How can a small helical protein grip a surface where oily side chains lie among charges and exposed loop backbone? It must cover the hydrophobic parts while giving partners to the polar groups it buries. The target here is an HNH endonuclease from Caloramator, possibly a single domain of it.

Target sequence: MFIDPKFKIALKCKECGKFKVFDIDLFKEKLGSFHCDCKNNILNYGIKGANIILEADCVFCNKKHRLKFKVRDIIEKPLKIINCPFTDFEIIFAGKNNSVDDIISKYESDMIELLKLLGFDIQVNLRRF

Starting binder, 93 residues: QKFREIFKEAKKEFKEIEKYVREKKGNDKKMNKKFEKVEKAMEKIAEKFNKLRKKKRKKDDDDDDDGERMLRRMLLFLIIEFKLFVKKELKKQ

Co-folded model of the target and the binder:
């Protein structure tokens, strides 16, 4: 059985509003800490047995979430979407190849379009994407 | 149930930000226009939610909350973008 331990993980920084995408290789690093360009620490991870523990700074509820998953559920899937436990909204996208980049582009585009249909001007927000 | 709770919290947070900005900048014309636009957008989202509930009750359709989930997502996205706009405007002063 071949297991590829490399994946991308992305989440939105609450301080600057940009999605940040990080590359993780679980065979090289068993733990890591990721910062946005604005110096906000937005994601930490660590391996404990067959599980990965994520500590993520949530854009929706403004709390840090400690989330536990089986490593196989992340590295064996093309895309895993992780929700905020309080708001049930998507906060973390983890996956293989371009799946993460594709989903965050579609996510942002869909939300911007829907907000425009409601009459909210978000042209400034497009520059952040 | 989830939508009403999130809308209540979003409205509360919006009003707190509006109060804070008025304390810092007074009645700034640009900021008041943005407050009105955001509040109208929140009301439109609430109107769409109410229409979805009326349609659900009549059809007894339990195919789920895809429409409601989208409205909750739009609401929180609107508040996030509003917060970022306010942060940028306060830095300009």

All structures and outcomes here are computed, and none has been tested in the laboratory. The starting binder has no reliably modelled position on the target. Every change is to the binder, and each mutant is built from and compared with the best design so far.

## Mutant 1

What does R72Y/E81Q, removing two charges from helix 3, do?

Prediction: It ranks lower and is dropped. Neither it nor the start docks reliably, so contacts cannot explain the difference.

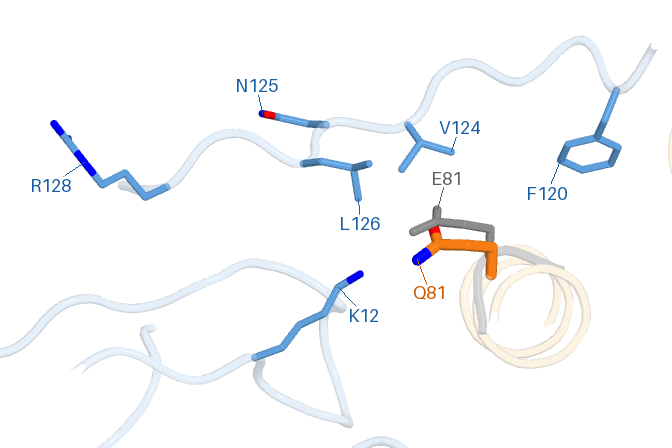
E81Q near target Lys12, Phe120 and Leu126, with the old side chain gray, the new one orange and target residues blue. Each close-up shows one of several predicted models, with close polar atoms joined by dashes; the description keeps to bonds found in a majority of the models.

## Mutant 2

Does K83R, exchanging positive side chains in helix 3, matter?

Prediction: Predicted affinity rises, and Arg83 is kept. The binder now settles into a defined position, with Arg83 lying against target Phe60 and hydrogen bonding to the backbone of Val59 and Phe60. Arginine's broad, donor-rich tip probably suits this loop better than lysine's amine.

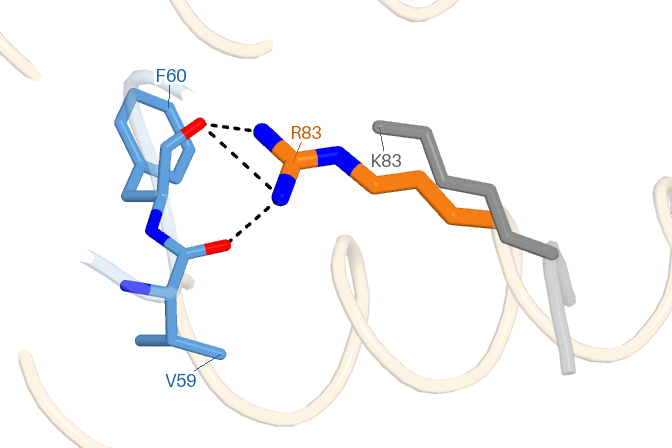
K83R beside target Val59 and Phe60.

## Mutant 3

How does R83Y/L84Q fare in helix 3?

Prediction: Computed binding goes down, and the pair is discarded. The docking becomes uncertain. Losing Arg83's backbone bonds could be responsible, as could replacing Leu84, which rested on target Cys16 and Gly17, with a polar residue.

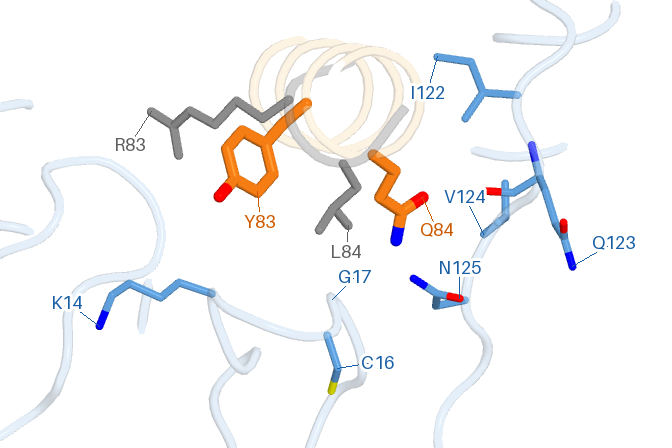
R83Y/L84Q overlaid on the earlier design's pose, near target Lys14, Cys16 and Gly17.

## Mutant 4

What follows from F77Y/I80F, also in helix 3?

Prediction: Predicted binding is stronger, and both changes carry forward. Tyr77 keeps phenylalanine's contact with target Met111 and Leu115, leaves Val124 and hydrogen bonds to Lys12. Ile80 met target Lys12 and Val59, whereas the broader Phe80 covers Lys14, Gly17 and Val59. Either change could supply the gain.

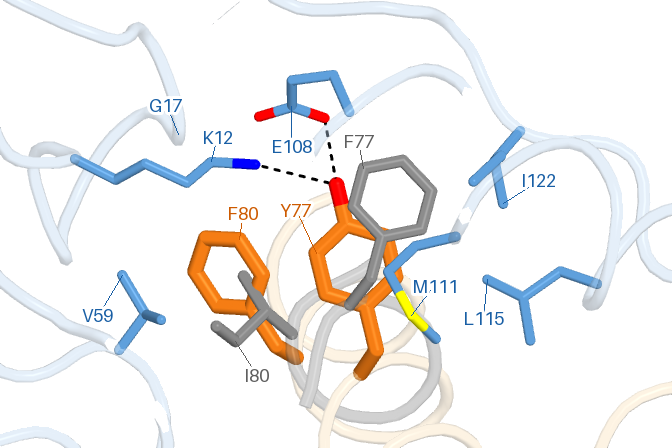
F77Y/I80F among target Lys12, Gly17, Val59, Met111 and Leu115.

## Mutant 5

What happens when Y77A removes that ring?

Prediction: The rank is about the same, so Tyr77 stays. Ala77 still touches target Met111 but loses Leu115 and the bond to Lys12. Those contacts apparently add little, which hints that Phe80 mattered more in mutant 4.

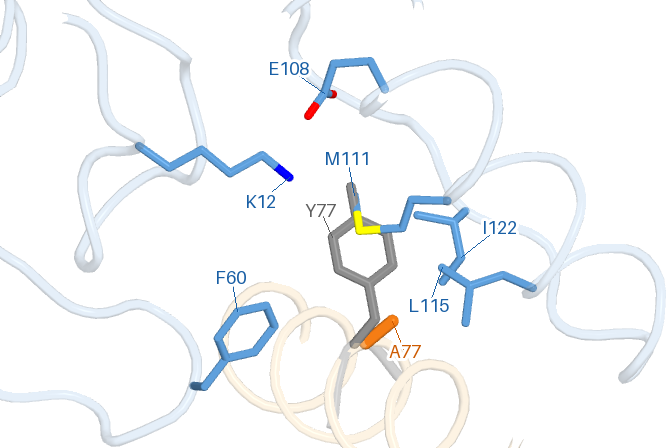
Y77A near target Lys12, Met111 and Leu115.

## Mutant 6

What about R73G/Y77N, one helical turn apart?

Prediction: This is a predicted gain, and both are adopted. Arg73 lay against target Phe89 and Met111 and paired with Glu90. Gly73 makes little contact, and binder Arg69 takes over the salt bridge. Asn77 trades target Leu115 for Phe60, keeps Met111 and hydrogen bonds to Tyr107 as well as Lys12. Smaller residues may let the helix seat better, though neither change is tested alone.

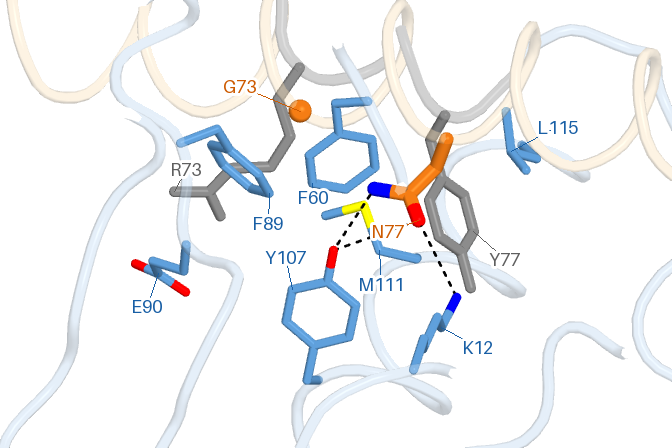
R73G/Y77N facing target Lys12, Phe89, Glu90, Tyr107 and Met111.

## Mutant 7

How does R69V, in helix 3, compare?

Prediction: Predicted affinity falls sharply, so Arg69 remains. Valine still touches target Phe89 but cannot form the salt bridge with Glu90, suggesting that the charge matters. Contacts from binder Lys44 and Lys48 to target Leu118 are also lost.

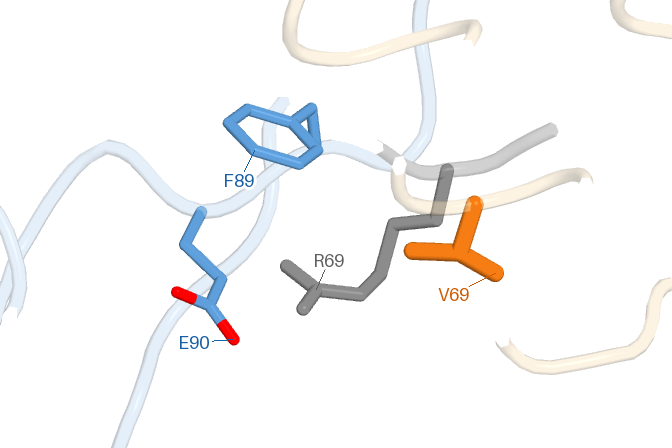
R69V beside target Phe89 and Glu90.

## Mutant 8

What comes of N77I/E81Y, making helix 3 more hydrophobic?

Prediction: The result is a predicted loss, and neither is kept. Ile77 meets target Met111, Leu114 and Leu115 but gives up the bonds to Lys12 and Tyr107. Glu81 made little contact, while Tyr81 reaches target Leu115 and Phe120 and hydrogen bonds to Asn125. Binder Lys44 and Lys48 leave target Leu118, so the new packing may come at helix 2's expense.

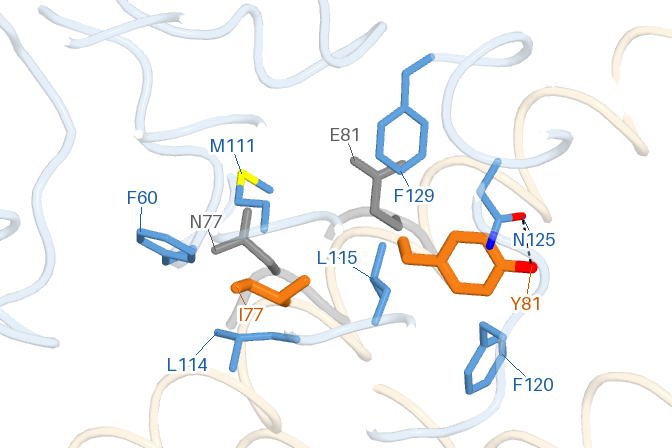
N77I/E81Y near target Met111, Leu114, Leu115, Phe120 and Asn125.

## Mutant 9

What is the effect of K37R/L76F, in helices 2 and 3?

Prediction: It ranks far lower and is set aside. No dependable binding position remains. Lys37 only grazed target Phe120, but Leu76 nestled among Phe60, Thr87 and Phe89, where a rigid ring may not fit. Arg37 could also contribute.

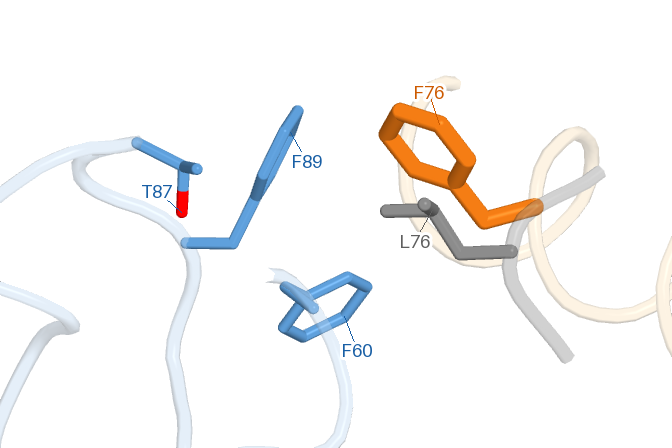
L76F among target Phe60, Thr87 and Phe89.

## Mutant 10

And K37F on its own?

Prediction: Computed binding goes down steeply, and Lys37 is retained. Phe37 does lie against target Phe120, but binder Val38 and Leu78 lose that residue, and binder Arg72 loses its salt bridge to target Asp88. The ring seems to displace existing contacts.

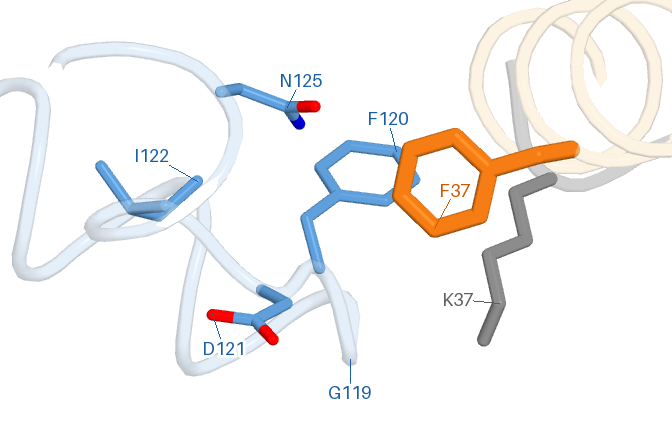
K37F beside target Phe120 and Asn125.

## Mutant 11

How does I6E/K87L, in helices 1 and 3, turn out?

Prediction: Predicted binding is much weaker, and both are rejected. The model no longer places the binder with confidence. Ile6 had rested on target Thr87, and Lys87 had formed a salt bridge with target Glu15. Either loss could matter, and the pair also makes the binder more negative near acidic loops.

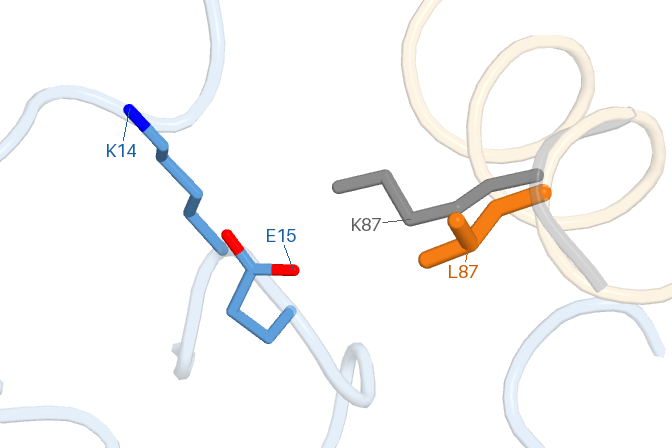
K87L overlaid on the earlier design's pose, beside target Lys14 and Glu15.

## Mutant 12

Does M74F, in helix 3, make a difference?

Prediction: Predicted affinity is essentially unchanged, so Met74 stays. Methionine touches target Leu114 and Leu118, while phenylalanine keeps only Leu114. Either hydrophobic side chain appears acceptable.

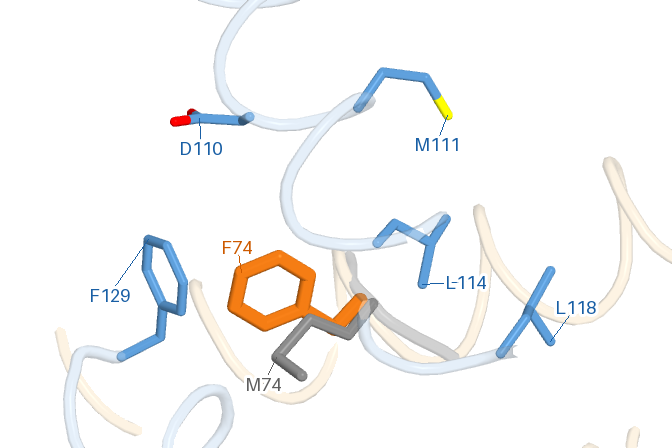
M74F near target Leu114 and Leu118.

## Mutant 13

What do two conservative changes in helix 3, R72K/L84V, do?

Prediction: They bring a large predicted loss and are dropped. Arg72 hydrogen bonded to the backbone of target Thr87 and Asp88 and formed a salt bridge with Asp88. Lys72 keeps only the Thr87 bond. Val84 retains leucine's contact with target Cys16 and adds Gly17, so the lysine is the likelier cause.

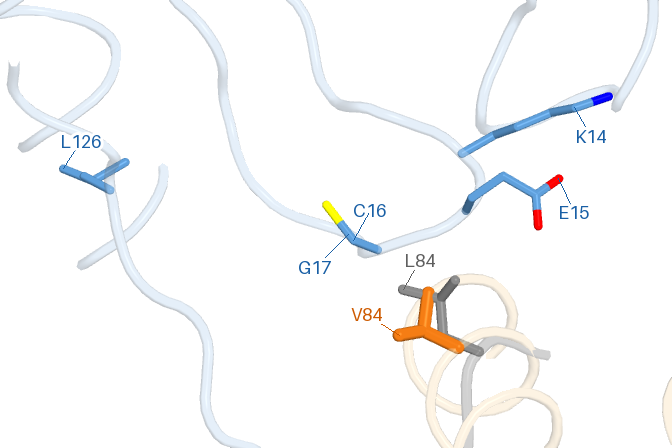
L84V beside target Cys16 and Gly17.

## Mutant 14

Where does L76F/L84M, both in helix 3, rank?

Prediction: It ranks far lower and goes no further. Leu76 had met target Phe60, Thr87 and Phe89, and Leu84 had met Cys16, but the mutant cannot be placed reliably. Sharing L76F with mutant 9 strengthens the suspicion of crowding there, without proving it.

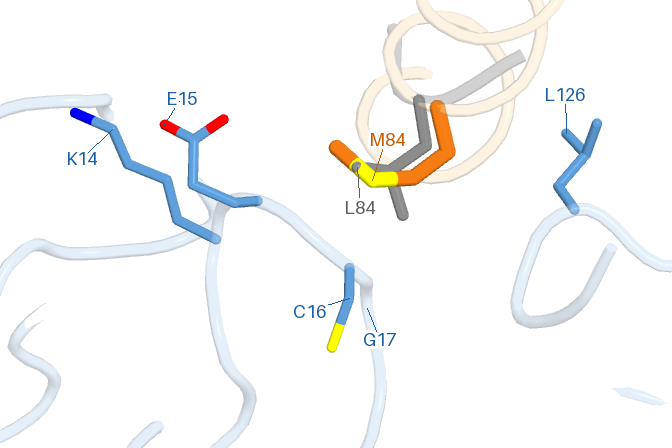
L84M overlaid on the earlier design's pose, near target Cys16 and Gly17.

## Mutant 15

What results from K34M/L84V, in helices 2 and 3?

Prediction: Computed binding goes up, and both are kept. Lys34 only brushed target Phe120, whereas Met34 lies against Phe120 and Asn125, plausibly a better home for an uncharged chain. Val84 again adds target Gly17 to Cys16. Binder Lys37 gains a hydrogen bond to target Asn125, while binder Asn77 loses its bond to target Lys12. The credit cannot be divided, but valine's acceptance here further implicates R72K in mutant 13.

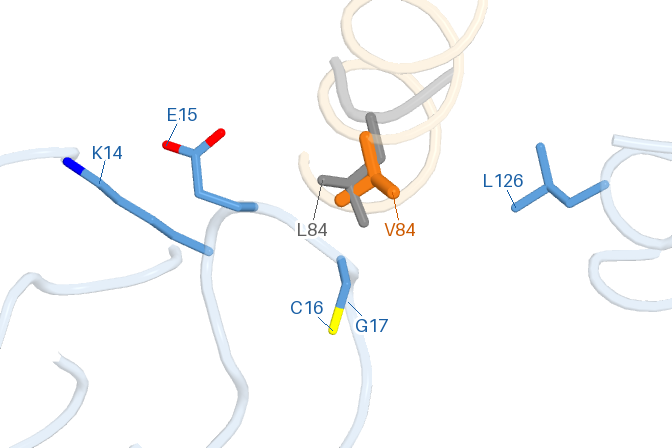
L84V against the target loop around Cys16 and Gly17.

## Mutant 16

How does K48I/M74K, in helices 2 and 3, fare?

Prediction: Predicted affinity falls, and neither is adopted. Lys48 and Met74 both touched target Leu118. Ile48 makes no lasting contact, Lys74 only skims target Leu114, and the binder shifts. A charge facing these leucines is probably unfavorable, though isoleucine's shorter reach may also count.

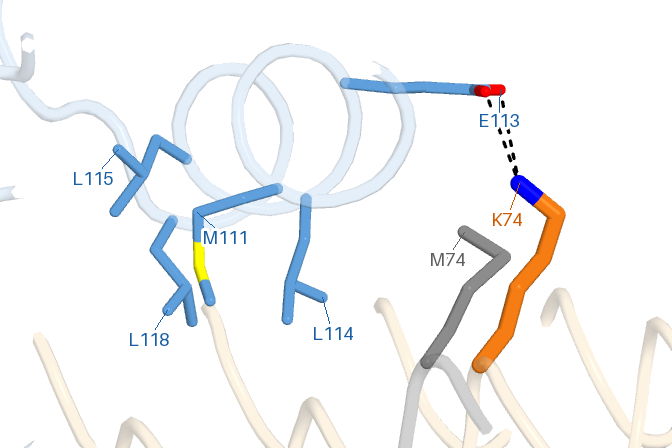
M74K near target Leu114 and Leu118.

## What the target wants

The best design overall is mutant 15, carrying K34M/R73G/F77N/I80F/K83R/L84V. It ranks far above the start, with a confidently modelled interface.

Final sequence: QKFREIFKEAKKEFKEIEKYVREKKGNDKKMNKMFEKVEKAMEKIAEKFNKLRKKKRKKDDDDDDDGERMLRGMLLNLIFEFRVFVKKELKKQ

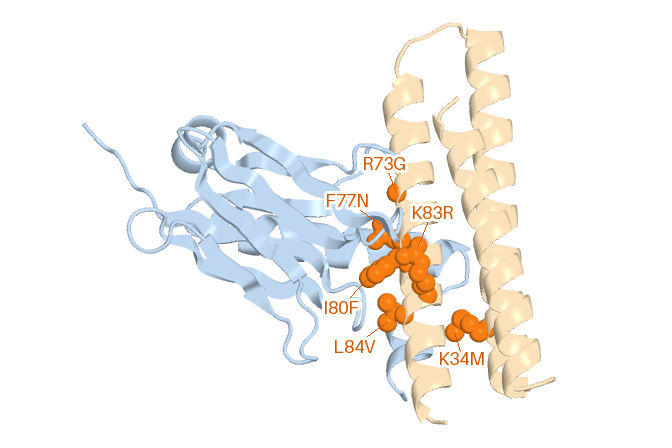
The final complex, with the target pale blue, the binder pale orange and side chains that differ from the start as orange spheres.

The predictions favor an interface carried by helix 3, with positive side chains facing the target's loops. Binder Arg69 pairs with target Glu90, Arg72 with Asp88 and Lys87 with Glu15, while Arg83 bonds to Asn62 and the Val59 backbone. Single changes give the clearest support for arginine at 69 and 83.

Among these charges, the predictions favor hydrophobic side chains of suitable size: binder Leu76 against target Phe60 and Phe89, Phe80 over Val59, Val84 at Cys16, and methionine or phenylalanine at 74 against Leu114. Binder position 77 needs no ring, and asparagine there, adopted with Gly73, bonds to target Tyr107. Helix 2 covers target Leu118 and Phe120, reaching the latter with Met34 and Val38.

The predictions argue against valine at binder position 69 and phenylalanine at 37. Paired changes also caution, less firmly, against phenylalanine at 76, lysine at 72 or 74, and removing the charge at 87.